Mutating a minibinder against a VRR-NUC domain protein

The target is a VRR-NUC domain-containing protein from Nesterenkonia, possibly one domain of a longer chain. Its site spans helices and strands rich in aromatic and aliphatic side chains, bordered by charged residues.

Target sequence: MRRQHTKRMSEAELQSAVVDMLTLYGWKWHHETDSRKSKRGFPDFIAAHTSGRLMLIELKGYNSRGRLGKVTVEQQQWLDVWRQVGAWIDGHQISSHAWKPENLHSGAILRALDIRKR

Starting binder, 91 residues: MKEKRKKMKEYLKQYKEIVKEAGVDDKELNKMYKDIVKELKKMDDDTSEDEFTELVFAFLKLISEAANAIYGQKSKVKELLKIIFLAIKLL

Co-folded model of the target and the binder:
Amino acid sequence: MRRQHTKRMSEAELQSAVVDMLTLYGWKWHHETDSRKSKRGFPDFIAAHTSGRLMLIELKGYNSRGRLGKVTVEQQQWLDVWRQVGAWIDGHQISSHAWKPENLHSGAILRALDIRKR
Amino acid sequence: MKEKRKKMKEYLKQYKEIVKEAGVDDKELNKMYKDIVKELKKMDDDTSEDEFTELVFAFLKLISEAANAIYGQKSKVKELLKIIFLAIKLL
């Protein structure tokens, strides 16, 4: 297993990193672990910051066979609705994301969670 | 904690009025609402901040799912979003 720790993070590894960053940047979050309690396609995470920001976050990682998890049609529809809803409001920020390990590596996740740019 | 619970009760009432006006009749949303109200009634001044925070997120989830259900009613969705941002301040 020559390349065991380069860029192929599992969803659990990505989740751990994202949770650490949410905590570091002052976000509160909820991780839905029972999909039967939610409408189909509801994201894995809902995160909020008391500055008035809300994020809906779906995480995908690589399985043991090196395959990236897929965002389902229902999940994508949910994320798309919330992207449109976020565009309707002034002075408030709602965003939706489907993140994978590449987004952690690129710094995109960090930049999204770092509210100090305001 | 007393002030947070009082505000939560008011926001739940506002939510219910909005979804009633929007014509929502959804069994799952009604059950989520009733469960949140029931859990809030069990809380008191000794309730931990973490326990209350979990209830706030249950409410944020309910509002989000309701907004998704009435997506075609932009004005009502905007009313629900105002409640989301009020509830976020209870975190």

The binder meets this site mainly through its third and fourth helices. All structures and binding outcomes here are computed, not measured. Each candidate is made from, and compared with, the best design so far, called the parent sequence.

Candidate 1. Binder L29, in helix 2, rests against target K39. Binder E65, in helix 3, hydrogen-bonds to that lysine's backbone and packs against target K39, F42 and W78. Is L29H/E65D expected to enhance or reduce affinity? Prediction: it is expected to reduce it. Binder H29 makes no lasting contact, and D65 trades the glutamate's interactions for a salt bridge with target R40. The new charge pair probably fails to repay the lost packing.

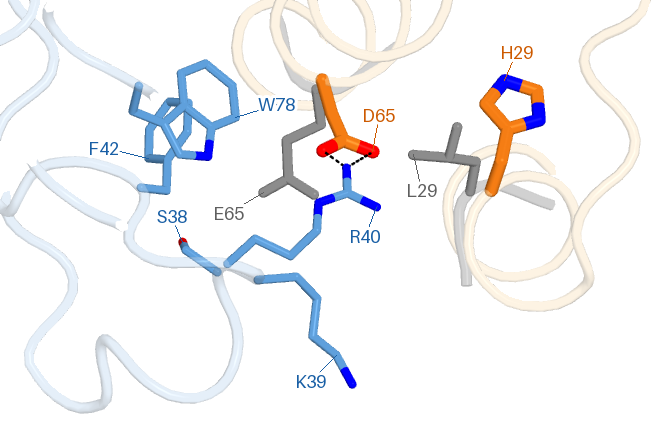
E65D/L29H near target K39, R40, F42 and W78, with old side chains gray, new ones orange and target residues blue. Each close-up shows one of several predicted models, with close polar atoms joined by dashes; the discussion ignores those that don't recur across predictions.

Candidate 2. Binder E65 again starts against target K39, F42 and W78, while binder F85, in helix 4, lies against target G52, I89, H92 and I94. True or false: E65M/F85L would favor binding? Prediction: false; binding would be about the same. Binder M65 touches only target F42, L85 meets target Q93 and I94, and binder L91 leaves target K28. Both replacements are hydrophobic, which may explain why the thinner contact is tolerated. The parent sequence stays.

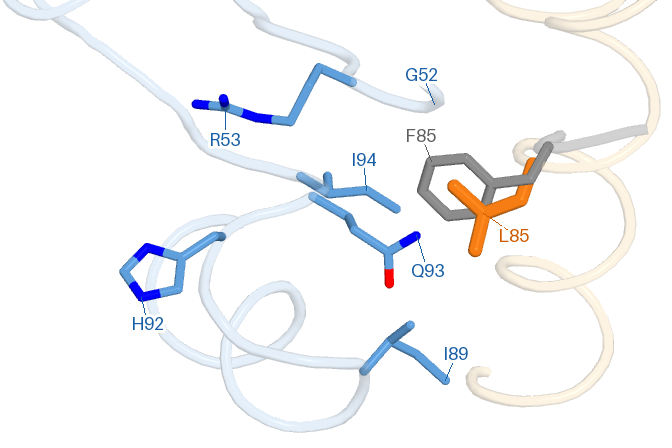
F85L beside target G52, I89, H92, Q93 and I94.

Candidate 3. Binder N68, in helix 3, touches target W78; binder S75, in helix 4, has no regular partner. Would the binder bind better or worse after N68M/S75K? Prediction: better. Binder M68 reaches target W78, V81 and W82, while K75 remains out of contact. A flexible, nonpolar methionine plausibly suits these tryptophans better than a short amide, although the mutations are not tested apart. Both enter the parent sequence.

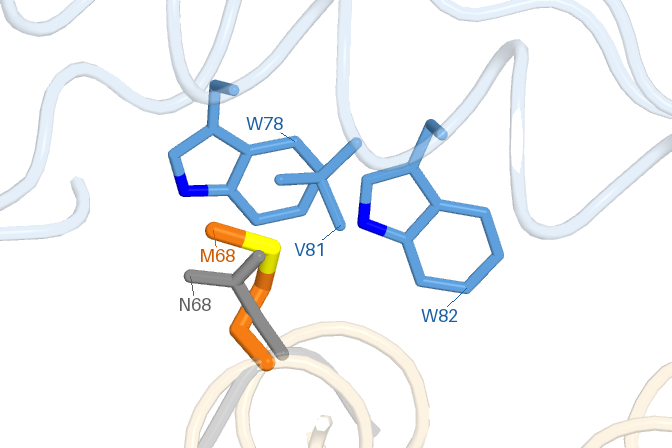
N68M beside target W78, V81 and W82.

Candidate 4. Binder L60, in helix 3, only grazes target I46, and binder K78, in helix 4, lies against target W88. Does L60H/K78F strengthen binding? Prediction: no, binding gets much weaker. No reliable bound arrangement emerges, so contacts cannot explain the result. Histidine may be too polar for its hydrophobic surroundings, or the rigid phenylalanine may fit poorly.

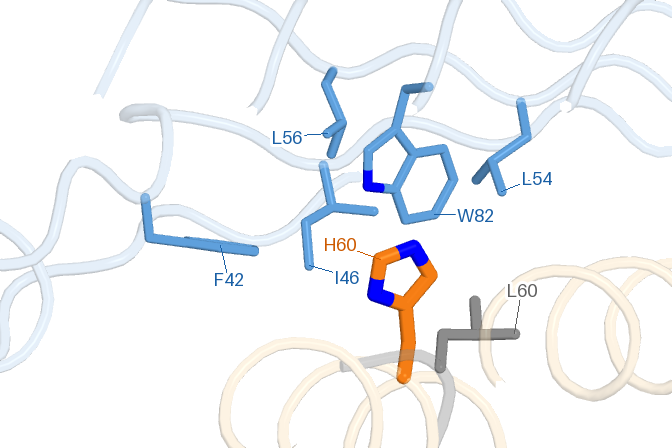
L60H near target F42, I46, L54, L56 and W82.

Candidate 5. Binder F57, in helix 3, covers target K28, W29, H30, I46 and A48. In helix 4, binder L81 meets target W82, V85, I89 and I94, and F85 meets target G52, R53, I89, H92 and I94. Does F57Y/L81M/F85M damage binding? Prediction: it does; binding suffers badly. Binder Y57 gains a hydrogen bond to the target W29 backbone but loses target K28, I46 and A48. Binder M81 keeps the leucine's partners, M85 touches just target G52, Q93 and I94, and binder A67 leaves target W82. Lost packing at both former phenylalanines is a likely cause.

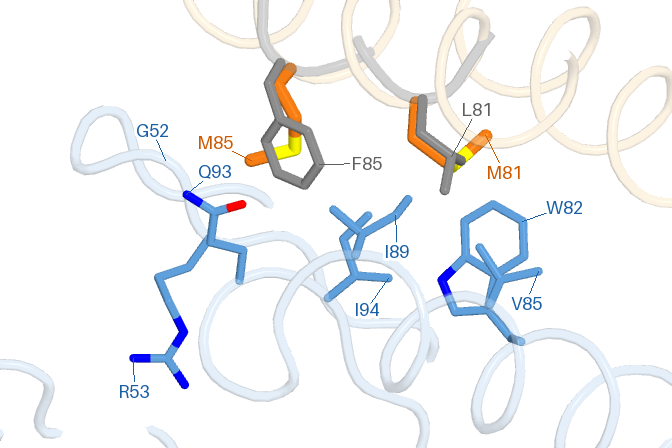
F85M/L81M among target G52, W82, V85, I89 and I94.

Candidate 6. Binder E65 now touches only target F42. Binder F85 occupies the patch around target G52 and I89, and I88, also in helix 4, sits on target A48 and L54. Where does E65P/F85Y/I88F land relative to the parent sequence? Prediction: far below it. The complex is too uncertain to assign contacts. Proline may disrupt helix 3, and the larger rings may crowd the target's strands.

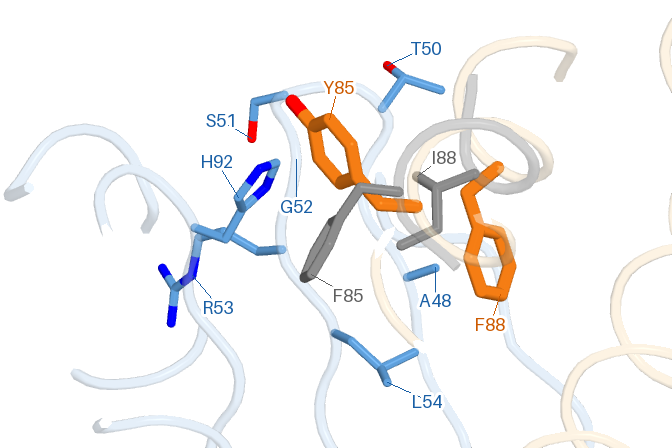
F85Y/I88F, overlaid on the parent's pose, near target A48, G52, R53, L54 and H92.

Candidate 7. Binder S64, in helix 3, faces target W78 and W82, and the terminal binder L91 rests on target K28. Is S64V/L91S expected to raise or lower affinity? Prediction: it is expected to lower it. Binder V64 adds target F42, but S91 merely brushes target K28 and T50, and binder I84 loses target W82. Giving up leucine's contact with the lysine may outweigh anything valine adds.

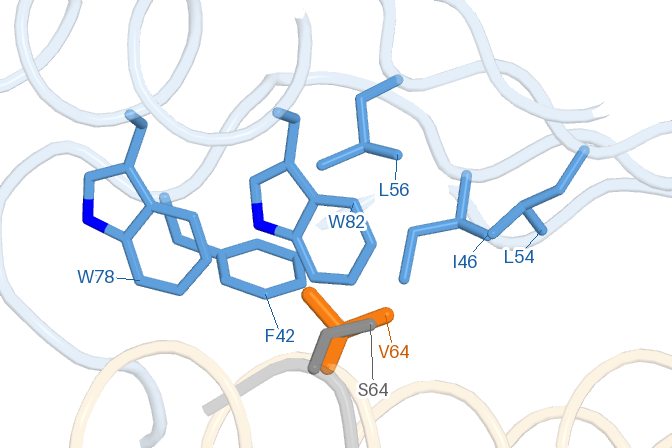
S64V near target F42, I46, L56, W78 and W82.

Candidate 8. Binder K74, in helix 4, lies on target W88, and F85 spans target G52, R53, I89, H92 and I94. True or false: K74V/F85K would favor binding? Prediction: false; it would disfavor binding. Binder V74 keeps target W88, but K85 touches only target Q93. Binder A67, I84 and L91 also lose packing, despite new contacts with target S38 and K39 elsewhere. A charged side chain probably suits the phenylalanine's largely nonpolar patch poorly.

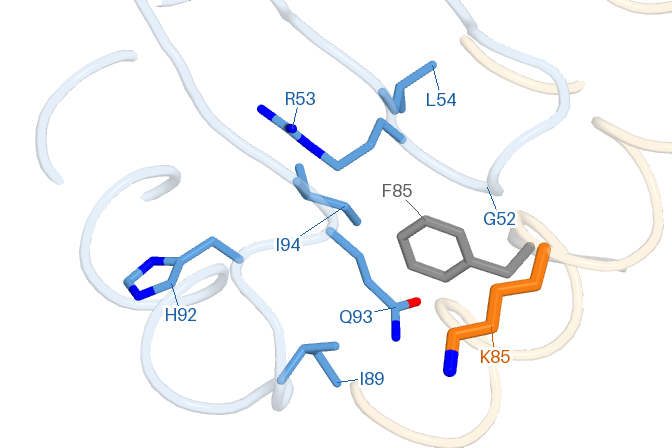
F85K near target G52, I89, H92, Q93 and I94.

Candidate 9. Binder S64 touches target W78 and W82, binder E65 target F42, and binder K74 target W88. Would binding be better or worse after S64I/E65M/K74R? Prediction: better. Binder I64 keeps both tryptophans and extends to target I46 and L56. Binder M65 and R74 retain their predecessors' partners, and the binder L91 backbone gains a hydrogen bond to target K28. Isoleucine filling a hydrophobic pocket is a plausible reason, though its share is not isolated. All three mutations are carried forward.

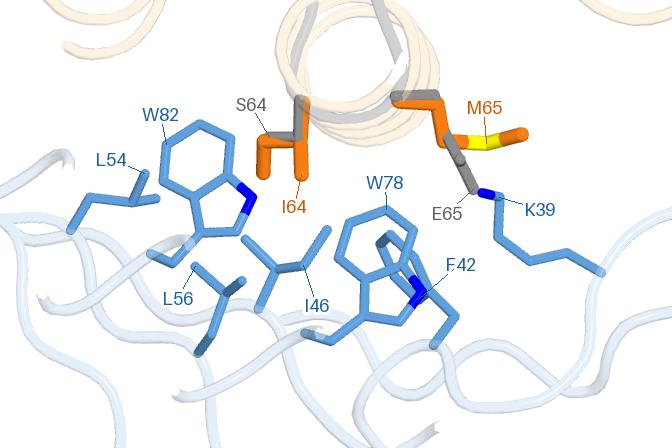
S64I/E65M among target F42, I46, L56, W78 and W82.

Candidate 10. Binder V24, in a loop, and K34, in helix 2, make no sustained target contact; binder T53, in helix 3, just skims target K28. Does V24N/K34D/T53I strengthen binding? Prediction: no, binding stays about the same. The replacements are equally detached, although binder I88 picks up target T50. These positions seem too peripheral to matter much, and the parent sequence is kept.

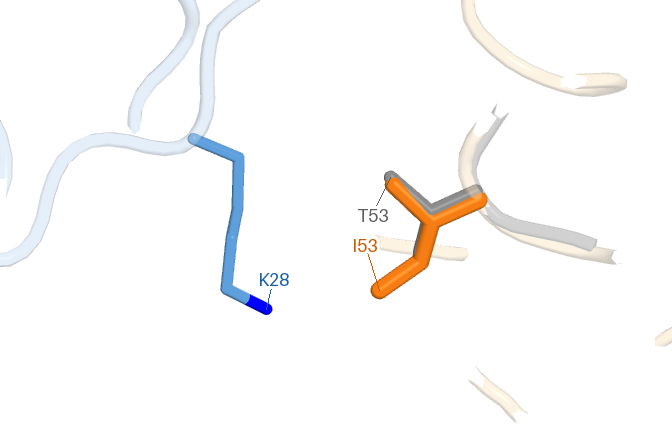
T53I beside target K28.

Candidate 11. Along helix 4, binder R74 meets target W88, I84 meets target L54 and W82, and I88 meets target A48 and L54. Does R74Q/I84L/I88L harm binding? Prediction: it does; binding suffers. Binder Q74 keeps target W88, but L84 loses target W82, and L88 exchanges target L54 for T50. Leucine branches farther from the backbone than isoleucine, so shape may matter here beyond hydrophobicity. Losing the positive charge beside the tryptophan could also contribute.

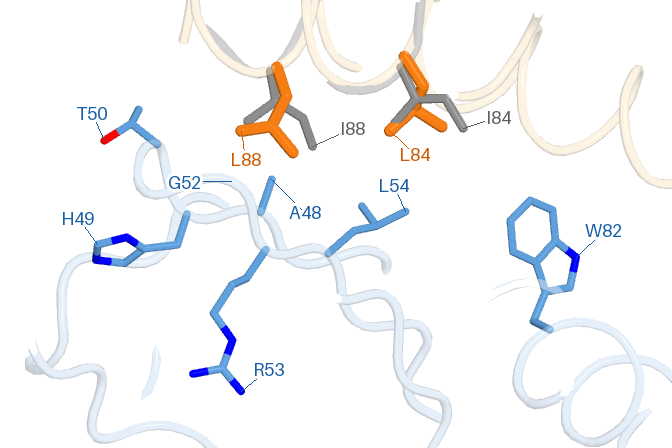
I88L/I84L near target A48, T50, L54 and W82.

Candidate 12. Binder I64 contacts target I46, L56, W78 and W82, and binder F85 contacts target G52, I89 and I94. Where does I64L/F85K stand against the parent sequence? Prediction: below it. Binder L64 remains well surrounded by target F42, L54, L56, W78 and W82, whereas K85 again reaches only target Q93. Binder M32 and K61 gain contacts with target K37 and H30, respectively. The echo of candidate 8 makes the lysine the likelier cause.

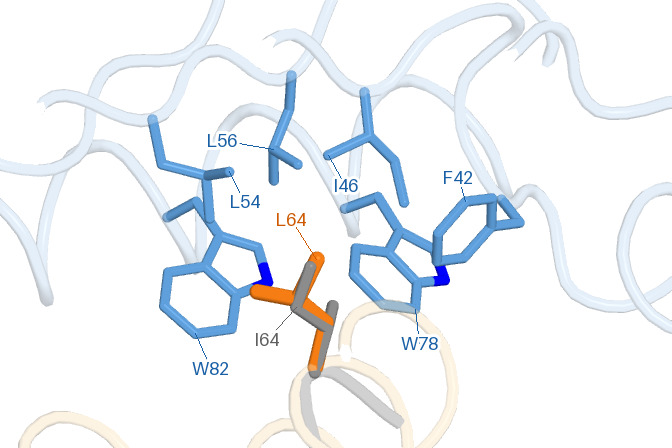
I64L among target F42, I46, L54, L56, W78 and W82.

Candidate 13. Binder I64 sits in its hydrophobic pocket, R74 on target W88, and F85 against target G52, I89 and I94. Is I64A/R74E/F85K expected to enhance or reduce affinity? Prediction: it is expected to reduce it sharply. Binder A64 touches only target F42 and W82, E74 stays on target W88, and K85 hardly reaches target Q93. Binder A67 and L91 lose contacts, while D26 gains a salt bridge with target R40. The steeper fall than in candidate 12 suggests an added cost from the underfilled pocket, the charge reversal, or both.

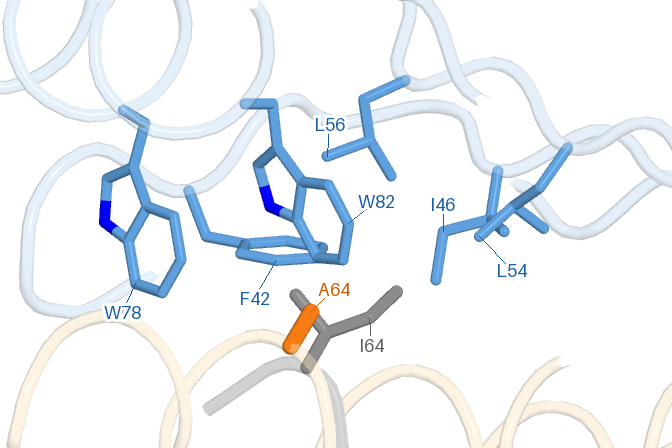
I64A near target F42, I46, L56, W78 and W82.

Candidate 14. Binder K20, in helix 1, has no regular target contact. Binder K78 rests on target W88, and L81 on target W82, V85, I89 and I94. True or false: K20E/K78L/L81V would favor binding? Prediction: true. Binder E20 stays detached, L78 keeps target W88, and V81 retains only target I94. Binder M65 gains target W78, and binder Y71 swaps its hydrogen bond with target Q84 for packing. The contacts do not readily explain the gain, though leucine may suit the tryptophan better than lysine. This becomes the parent sequence.

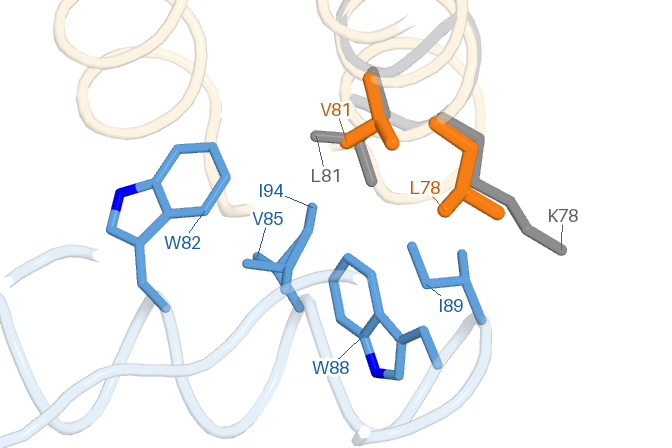
L81V/K78L near target W82, V85, W88, I89 and I94.

Candidate 15. Binder F57 covers target K28, W29, H30, I46 and A48, and binder I64 now reaches target F42, I46, L56, W78 and W82. Would binding be better or worse after F57W/I64V? Prediction: worse, apparently. Binder W57 loses target A48, and V64 keeps only target W78 and W82. The larger ring may sit less snugly, while valine seems too short to reach across the pocket.

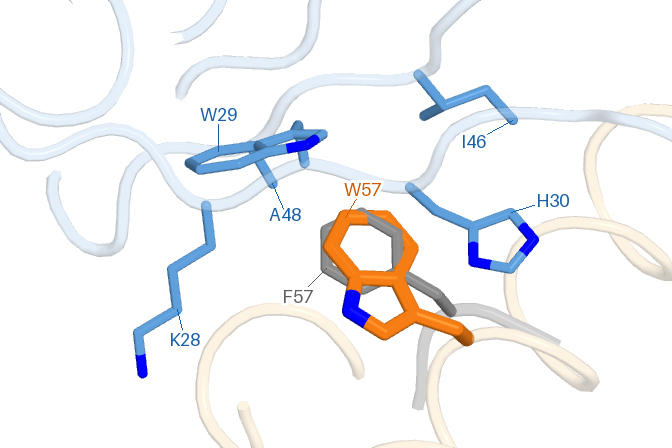
F57W beside target K28, W29, H30, I46 and A48.

Candidate 16. Binder I64 occupies the same pocket, M68 touches target Q77, W78 and V81, and R74 lies on target W88. Does I64L/M68P/R74K strengthen binding? Prediction: no, it stays about the same. Binder L64 trades packing on target W78 for L54, and its backbone hydrogen-bonds to target W82. Binder P68 keeps only target W78, K74 stays on target W88, and binder D26, E28 and L29 engage target K39. Gains may offset losses, and leucine appears to fill the pocket adequately. The parent sequence is unchanged.

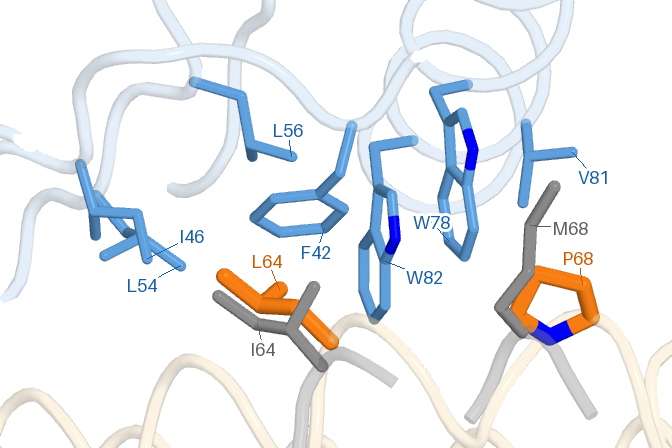
I64L/M68P among target F42, I46, L54, L56, W78, V81 and W82.

Candidate 17. Binder E28, in helix 2, forms salt bridges with target K37 and R40. Binder I64 fills its pocket, and L91 rests on target K28. Does E28R/I64A/L91M damage binding? Prediction: it does; binding suffers. Binder R28 loses both bridges and only grazes target K37 and S38. Binder A64 retains just target W78 and W82, while M91 touches target K28 and A48. Placing positive charge near basic residues and emptying the pocket are both plausible costs.

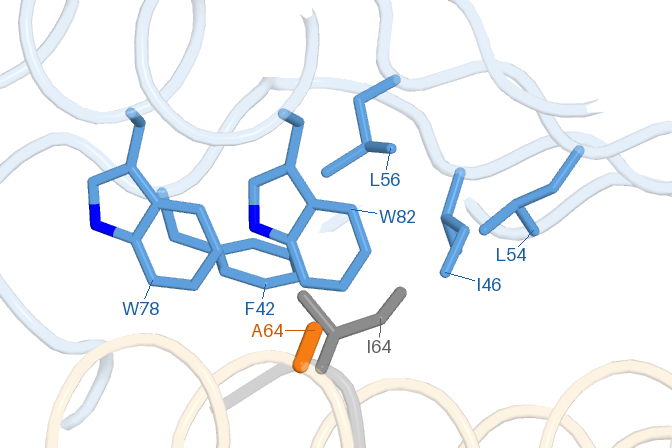
I64A beside target F42, I46, L54, L56, W78 and W82.

The best design is candidate 14, which carries K20E/S64I/E65M/N68M/K74R/S75K/K78L/L81V. It has a confidently modelled interface and is predicted to bind far better than the starting binder.

Final sequence: MKEKRKKMKEYLKQYKEIVEEAGVDDKELNKMYKDIVKELKKMDDDTSEDEFTELVFAFLKLIIMAAMAIYGQRKKVLELVKIIFLAIKLL

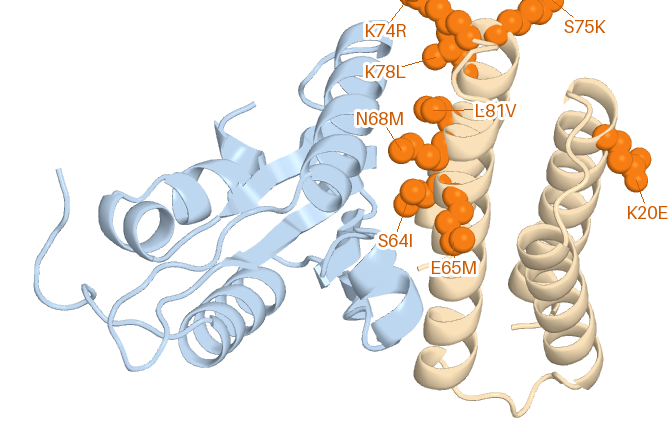
The final complex, with the target pale blue, the binder pale orange and side chains that differ from the start shown as orange spheres.

What does this target want? Because mutations always come in groups, each positional preference is an inference. The predictions favor a broad hydrophobic face on binder helices 3 and 4. At its center, binder position 64 suits isoleucine, or perhaps leucine, against target F42, I46, L56, W78 and W82, with methionines at binder 65 and 68 covering the neighboring aromatic surface.

On either side, the predictions favor binder F57 over the target's strands and F85 by target G52, I89 and I94, where leucine also seems tolerable. Binder I84 and I88 cover target L54, and L91 rests on target K28. Target W88 is well served by arginine or lysine at binder 74 and leucine at 78, with valine sufficient at binder 81. At the rim, acidic binder E28 complements target K37 and R40.

The predictions argue against lysine at binder 85, alanine or valine at 64, larger rings at 57 or 88, and trading nonpolar packing for an extra polar bond.